# Designing a minibinder for a Corynebacterium YbjN domain-containing protein

Our target is a YbjN domain-containing protein from Corynebacterium: MSSNNTTPPNASQSAADGAELPSAPDAETVAEVNAAAQADSNNEPKEVTPEAVAEIFSAEGLEHRVEDGTVRSGFINAAIVVAFDSDHLIFESLWRGKIPKDMASHILLATNEHNQTHFAPTLRFFEQGEDHLAISAIRTLDITHGASYNQLGAFIMSSIDTTLQAFDFLATSFPTLVTWEDPHDEH

We start from this minibinder: MVTRFTILLSQLRYVVRRMPDMTDEELEESLDFLSKQFNVDIEFERFEEKDGKKLYEFSVYEKGEDEPTRVFFFMEGNEIDVKYYRPN

Backbone model:
Amino acid sequence: MSSNNTTPPNASQSAADGAELPSAPDAETVAEVNAAAQADSNNEPKEVTPEAVAEIFSAEGLEHRVEDGTVRSGFINAAIVVAFDSDHLIFESLWRGKIPKDMASHILLATNEHNQTHFAPTLRFFEQGEDHLAISAIRTLDITHGASYNQLGAFIMSSIDTTLQAFDFLATSFPTLVTWEDPHDEH
Amino acid sequence: MVTRFTILLSQLRYVVRRMPDMTDEELEESLDFLSKQFNVDIEFERFEEKDGKKLYEFSVYEKGEDEPTRVFFFMEGNEIDVKYYRPN
């Protein structure tokens, strides 16, 4: 007994019984066709531009701005920059925590542990001023052949999620050394 | 699935971790920032502690809605669990 013969969705048996005047499709049918066409377009690879990235942020309802060919955003514990380098999209986040330089060995061990046990993001640290270290998280997407709307959306949203998880790991590892910063003042 | 709301929950989890070290002003500023970033209104409702277990409750109002999603963080040591209830 085969059960997989329902091919067309919405075999509308009841629509044929009325005393209606068959002509143009109704609004629900037009909306269904338009939604299917949009879904197909969202899987088509396209050139990846700052505007395409900004469209992902807008569609997800996340505050952002386009600045100098980059898309910038921010969260309470992270500053986000999405940039372009050759045929790669670069998702880079600066952790808002500040670490004294005398903690460098502890930070090196924590970032190395994360990087050895997680595919993404890659944690890096660098000098910030004379007495402090900063940490960034980075992830890249090869866009040589473009990306679809759905691929770009998945990359952006998963990059946010994994970055915030990595920064939560840092916050739990060093709770007494992390100073609180107001994200509003990200200059 | 990663959504605007799951990212907001991650942000509120970070706030909950920091709340013992925050002033009331810092908490208000943090919630105002998140409200703007996610286009919602966030209110802190209450804190309870019993037998080393902590509970933090927030209300998240989507713009134009008068009933919030209620968000509860349950903290024991470094472990934080979250539950939330949509208005229906």
């Amino acid at each position: 007994m085969s059960s997989n013969n329902t091919t067309p969705p919405n075999a509308s048996q009841s629509a044929a019984d009325g005393a209606e005047l068959p002509s143009a499709p109704d609004a629900e049918t037009v909306a269904e066709v338009n939604a299917a066409a949009q879904a197909d377009s969202n899987n088509e690879p396209k050139e990846v531009t700052p505007e395409a990235v900004a469209e992902i942020f807008s569609a997800e309802g996340l505050e952002h701005r386009v600045e100098d060919g980059t898309v910038r955003s921010g969260f309470i514990n992270a500053a986000i920059v999405v940039a372009f380098d050759s045929d790669h999209l670069i998702f880079e986040s600066l952790w808002r925590g500040k670490i004294p330089k005398d903690m460098a060995s502890h930070i090196l061990l924590a970032t190395n542990e994360h990087n050895q046990t997680h595919f993404a993001p890659t944690l890096r640290f660098f000098e910030q001023g004379e007495d402090h270290l900063a940490i960034s998280a980075i992830r890249t997407l090869d866009i040589t052949h473009g990306a679809s709307y759905n691929q770009l959306g998945a990359f952006i949203m998963s990059s946010i999620d994994t970055t915030l998880q990595a920064f939560d790991f840092l916050a739990t590892s060093f709770p007494t050394l992390v100073t609180w910063e107001d994200p509003h003042d990200e200059h | 699935m990663v959504t605007r709301f799951t990212i907001l929950l991650s942000q509120l989890r970070y706030v909950v971790r920091r709340m013992p070290d925050m002033t009331d002003e810092e908490l208000e500023e943090s919630l105002d920032f998140l409200s703007k970033q996610f286009n919602v209104d966030i209110e802190f409702e209450r804190f309870e502690e019993k037998d080393g277990k902590k509970l933090y409750e927030f209300s998240v109002y989507e713009k134009g809605e008068d009933e919030p999603t209620r968000v509860f963080f349950f903290m024991e040591g470094n472990e934080i669990d979250v539950k939330y209830y949509r208005p229906n």

All structures and binding effects here are computed rather than measured, so they may be mistaken.

## S10Q/R18Q

With S10Q/R18Q, predicted affinity increases. Both positions lie in the binder's first helix. Ser10 only grazes the target's Leu164, whereas the longer Gln10 hydrogen-bonds to the side chain and backbone of target Asp161. Position 18 stays peripheral, so the new bonds are the likelier explanation, though the substitutions come together. We carry both forward.

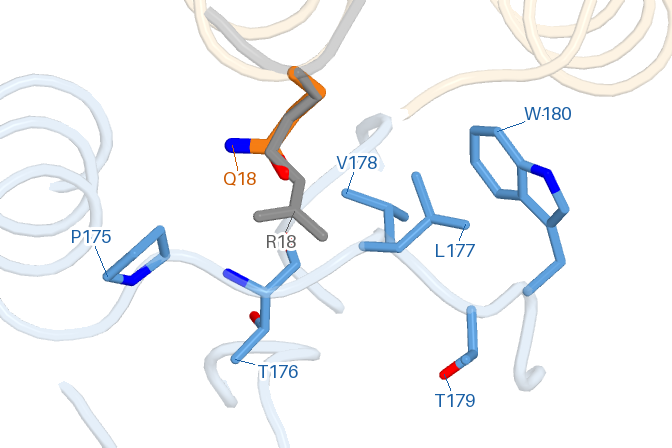
R18Q beside target residues Pro175 to Trp180, with the old side chain gray, the new one orange and the target blue. Dashes in these pictures mark polar contacts in a single prediction; the discussion ignores those that don't recur across predictions.

## Q11G/Y14H/Q18Y/S30N

Q11G/Y14H/Q18Y/S30N is predicted to be very harmful, and no reliable complex emerges. In the best design so far, Gln11 lies against the target's Phe75, Ile76 and Leu164, hydrogen-bonding to Asn77 and the Ile76 backbone. Glycine has no side chain for either job. Histidine also shrinks the binder's Tyr14, which covers target Ile76, Asn77, Ala171 and Val178. These losses probably matter more than the peripheral changes at 18 and 30.

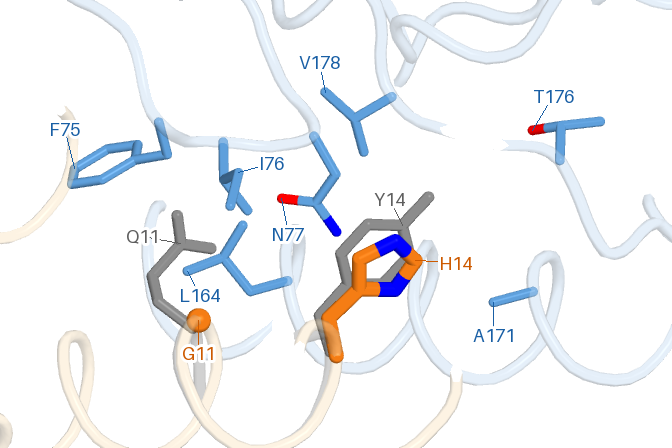
Y14H and Q11G, overlaid on the earlier pose, near target Phe75, Ile76, Asn77 and Ala171.

## R13Y/Q37A

Predicted affinity decreases sharply with R13Y/Q37A. Binder position 13 merely brushes the target's Asp168 either way, so look at Gln37, in our second helix. It hydrogen-bonds to target Ser73 and the backbones of Glu63 and Gly74, and leans on Phe75. Alanine keeps only a backbone-to-backbone bond with Glu63, which suggests that this side chain matters.

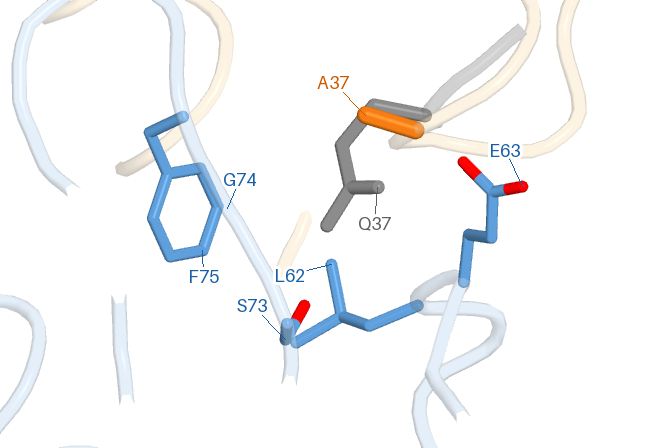
Q37A with target Glu63, Ser73, Gly74 and Phe75.

## T3L/F33M

The pair T3L/F33M is predicted to do considerable harm. In our second helix, the ring of Phe33 spans the target's Gly74, Phe75, Ile76 and Trp180. Flexible methionine keeps only Ile76 and adds Pro183, so this patch may prefer a broad, flat partner. Near the binder's N-terminus, Leu3 gains contact with target Met157, but our Val2 and Ile7 lose theirs.

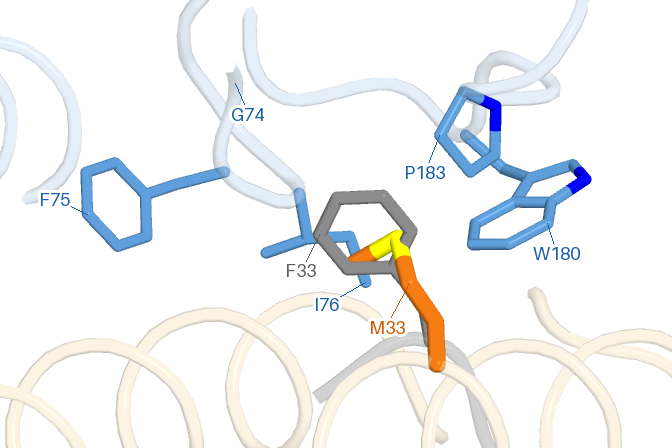
F33M with target Gly74, Phe75, Ile76, Trp180 and Pro183.

## Q11A/F33K

For Q11A/F33K, predicted affinity decreases steeply, and the binder has no dependable placement. Alanine cannot supply Gln11's side-chain hydrogen bonds, while lysine brings a charge to the largely nonpolar target patch under Phe33. Either might be enough.

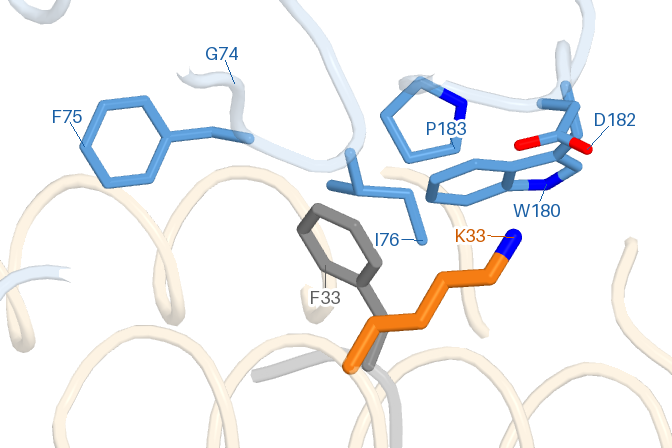
F33K with target Phe75, Ile76, Trp180 and Asp182.

## Q11F/R17K

Q11F/R17K is predicted to be strongly harmful, leaving the binding geometry uncertain. Our Arg17, in the first helix, forms a salt bridge with the target's Asp168, and lysine at least preserves the charge. Suspicion therefore falls on binder position 11, where phenylalanine offers bulk without a hydrogen-bonding amide.

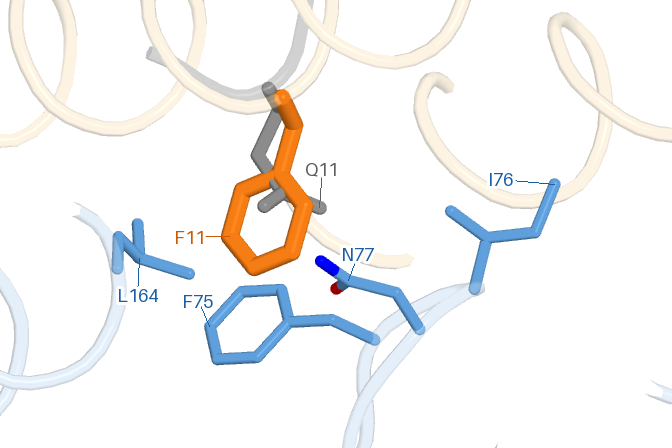
Q11F with target Phe75, Ile76, Asn77 and Leu164.

## R4T/I7M

When we make R4T/I7M, predicted affinity decreases. At the start of our first helix, threonine trades Arg4's contact with target Gly61 for Leu62. Met7 retains Ile7's contacts with target Met157 and Ile160, but not Phe75. Our Gln10 also loses its bonds to target Asp161, which may explain part of the cost.

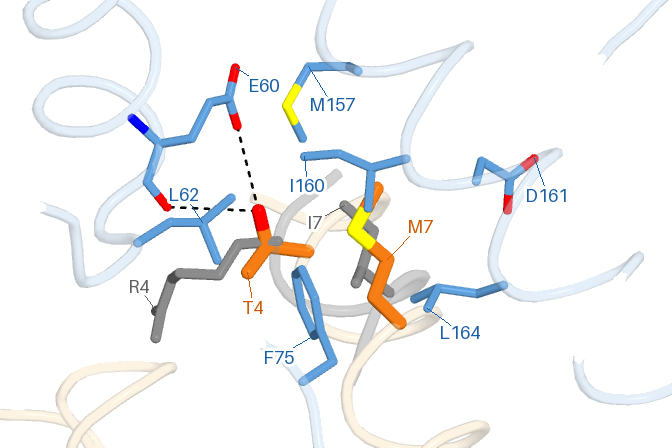
I7M and R4T with target Leu62, Phe75, Met157, Ile160 and Asp161.

## Q11L/R17E

A large decrease in predicted affinity follows Q11L/R17E, with no trustworthy arrangement of the partners. Leucine is close to Gln11 in size but cannot reproduce its hydrogen bonds. Glutamate reverses the charge that pairs with the target's Asp168, so both substitutions plausibly hurt.

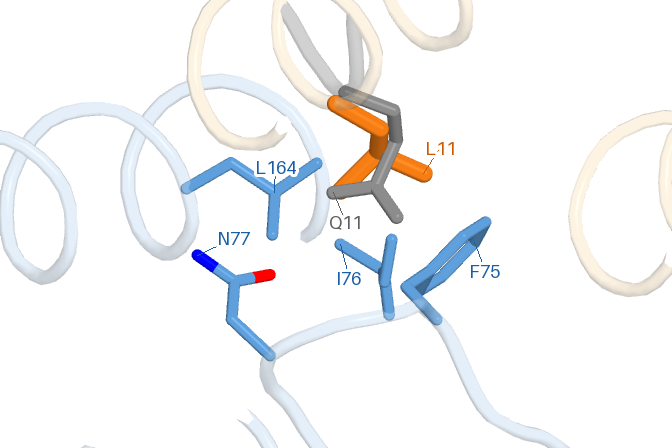
Q11L, overlaid on the earlier pose, near target Phe75, Ile76, Asn77 and Leu164.

## R17E/F33M

Together, R17E/F33M are predicted to be very harmful. Here we do get a modelled complex, and our Glu17 sits close to the target's Asp168, replacing a salt bridge with likely repulsion. Met33 retains only target Ile76 from the patch that phenylalanine covers. We cannot divide the cost between them.

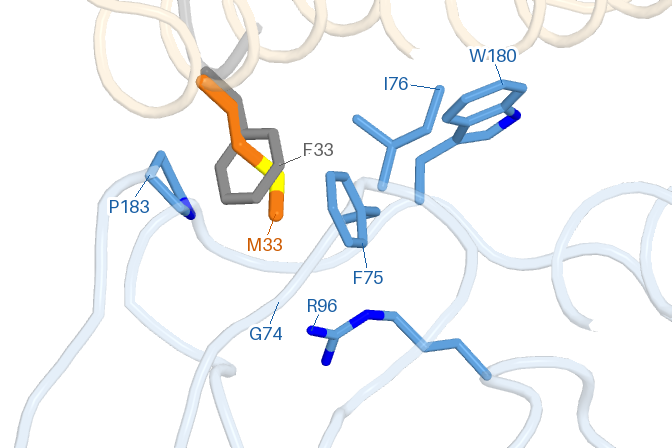
F33M with target Gly74, Phe75, Ile76 and Trp180.

## E29D/F38R

With E29D/F38R, both in our second helix, predicted affinity decreases greatly. Glu29 hydrogen-bonds to the target's Trp180, while the shorter aspartate loses that bond and lies near the like-charged Asp182. Our Phe38 rests against target Leu62 and Phe75. Arginine only skims that area, presumably because its charge suits those oily side chains poorly.

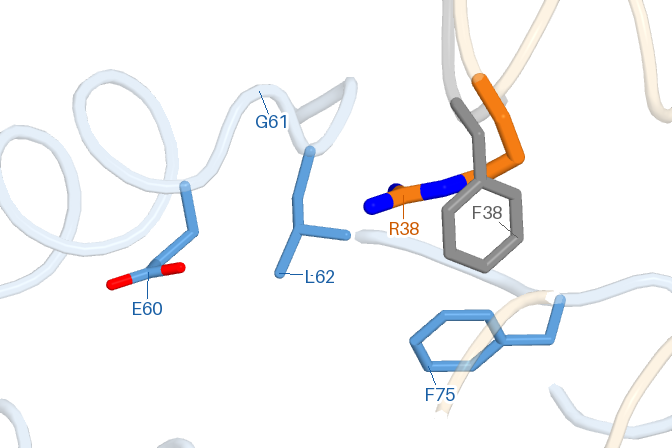
F38R with target Glu60, Gly61, Leu62 and Phe75.

## R4E/L34E/K36R/F38I

R4E/L34E/K36R/F38I is predicted to be severely harmful, and the complex cannot be modelled with confidence. Glu4 brings negative charge toward the target's Glu60, and Glu34 replaces a leucine that touches nonpolar target Ile76. Isoleucine removes our ring at 38, while K36R is a conservative change at the edge. No single cause stands out.

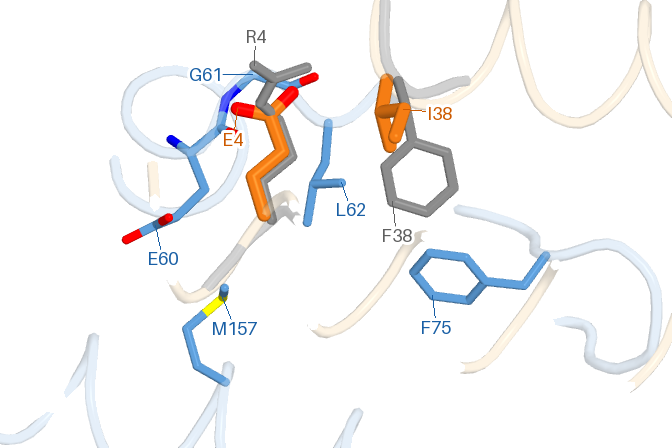
R4E and F38I, overlaid on the earlier pose, near target Glu60, Leu62 and Phe75.

## Q11L/V15T/R17S/K36N

Predicted affinity decreases substantially for Q11L/V15T/R17S/K36N, and the binder's position is unresolved. Our Val15 and Lys36 have only faint contact with the target to begin with. The likelier losses are Gln11's hydrogen bonds and Arg17's salt bridge, which short, neutral serine cannot replace.

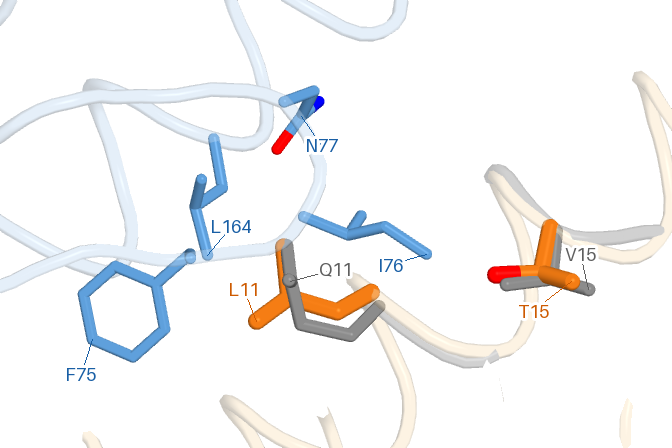
Q11L and V15T, overlaid on the earlier pose, near target Phe75, Ile76 and Asn77.

## V2I/R4E/E26I/Q37M

The combination V2I/R4E/E26I/Q37M is predicted to be highly harmful. Our Ile2 adds contact with target Ser158, and Ile26 reaches target Trp180, but Glu4 loosens its hold on Gly61. Met37 keeps the target's Phe75 while losing all of glutamine's hydrogen bonds. The extra nonpolar contact apparently does not compensate.

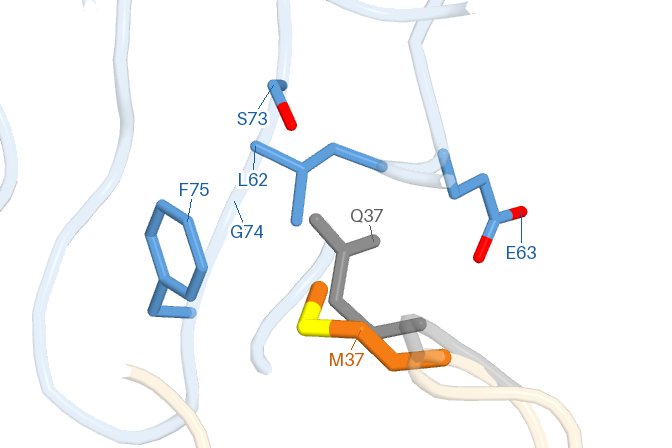
Q37M with target Glu63, Ser73, Gly74 and Phe75.

## T3I/Q10H/Q18Y/K36Y

With T3I/Q10H/Q18Y/K36Y, we see a large decrease in predicted affinity. Our Tyr18 nestles against target Ala171, Val178 and Trp180, and Tyr36 hydrogen-bonds to target Glu63. However, His10 loses the bonds to target Asp161. And as Ile3 meets target Met157, our Val2 and Ile7 lose it, just as with Leu3. These losses may outweigh the gains.

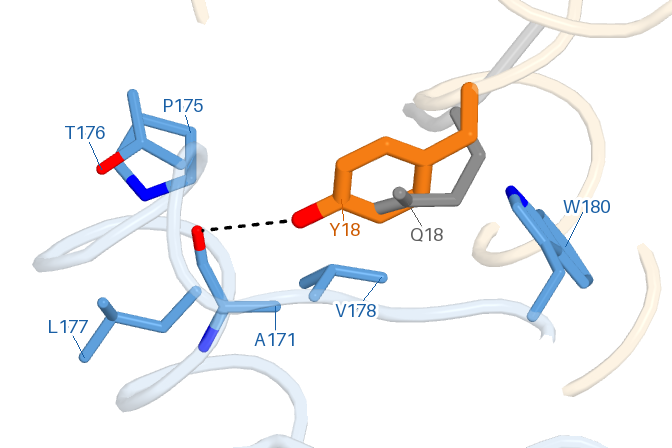
Q18Y with target Ala171, Val178 and Trp180.

## I7L/E26Q/S30T/L34A

I7L/E26Q/S30T/L34A is predicted to be helpful. Leu7 keeps the target's Ile160 and gains Asp161, giving up Phe75 and Met157. In our second helix, Gln26 reaches target Trp180, where glutamate has no steady contact. Threonine's extra methyl plausibly helps position 30 settle against target Ile76 and Trp180, and little Ala34 still touches Ile76.

Our Gln37 loses its bond to target Ser73 and some other contacts, so those appear dispensable. No substitution can take sole credit, and the whole set enters the best design so far.

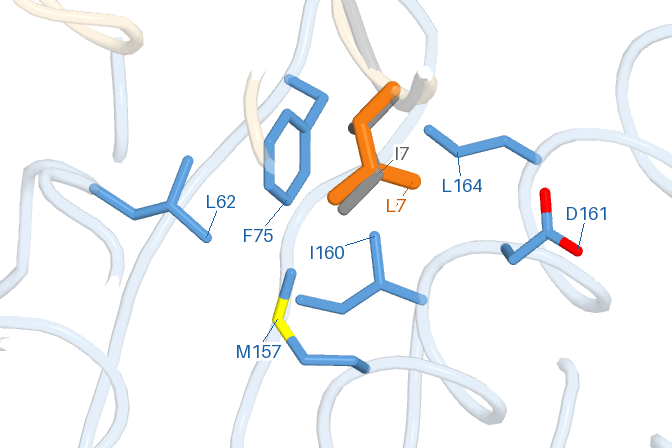
I7L with target Phe75, Met157, Ile160 and Asp161.

## V2E/Q11N/R17Y/A34N

For V2E/Q11N/R17Y/A34N, predicted affinity decreases heavily, and no credible bound structure appears. Asparagine preserves Gln11's amide but may be too short to reach its partners. Glu2 puts a like charge where valine touches target Asp161, Tyr17 cannot form the salt bridge, and Asn34 brings polarity toward target Ile76.

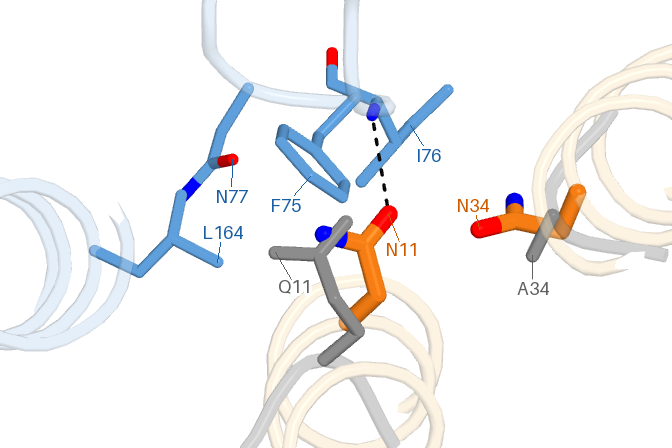
Q11N and A34N, overlaid on the earlier pose, near target Phe75, Ile76 and Asn77.

## What this target wants

The best design overall combines S10Q/R18Q with I7L/E26Q/S30T/L34A, and its predicted affinity is far above that of the start.

Here is its sequence: MVTRFTLLLQQLRYVVRQMPDMTDEQLEETLDFASKQFNVDIEFERFEEKDGKKLYEFSVYEKGEDEPTRVFFFMEGNEIDVKYYRPN

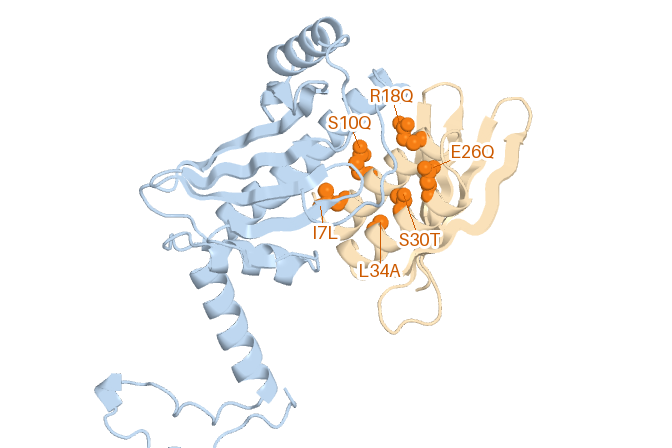
The final complex, with the target pale blue, the binder pale orange and side chains that differ from the start as orange spheres.

Although substitutions always come in groups, patterns emerge. The predictions favor glutamine at binder position 11, bonding to target Ile76 and Asn77: every design that replaces it loses a reliable pose. They also favor glutamine at 37, by the target's Gly74 backbone, and at 10, near Asp161.

Around the target's Leu62, Phe75 and Ile76, they favor aromatic rings at binder positions 14, 33 and 38. Compact side chains suit 30 and 34, glutamine at 26 reaches target Trp180, and Val2 and Leu7 cover the target helix from Met157 to Asp161. Arginine at 17 complements target Asp168.

Finally, the predictions argue against acidic residues at binder positions 4 and 17, charges in place of the phenylalanines, and bulky nonpolar residues at 3. They favor keeping these interactions intact over trading them for new contacts at the edges.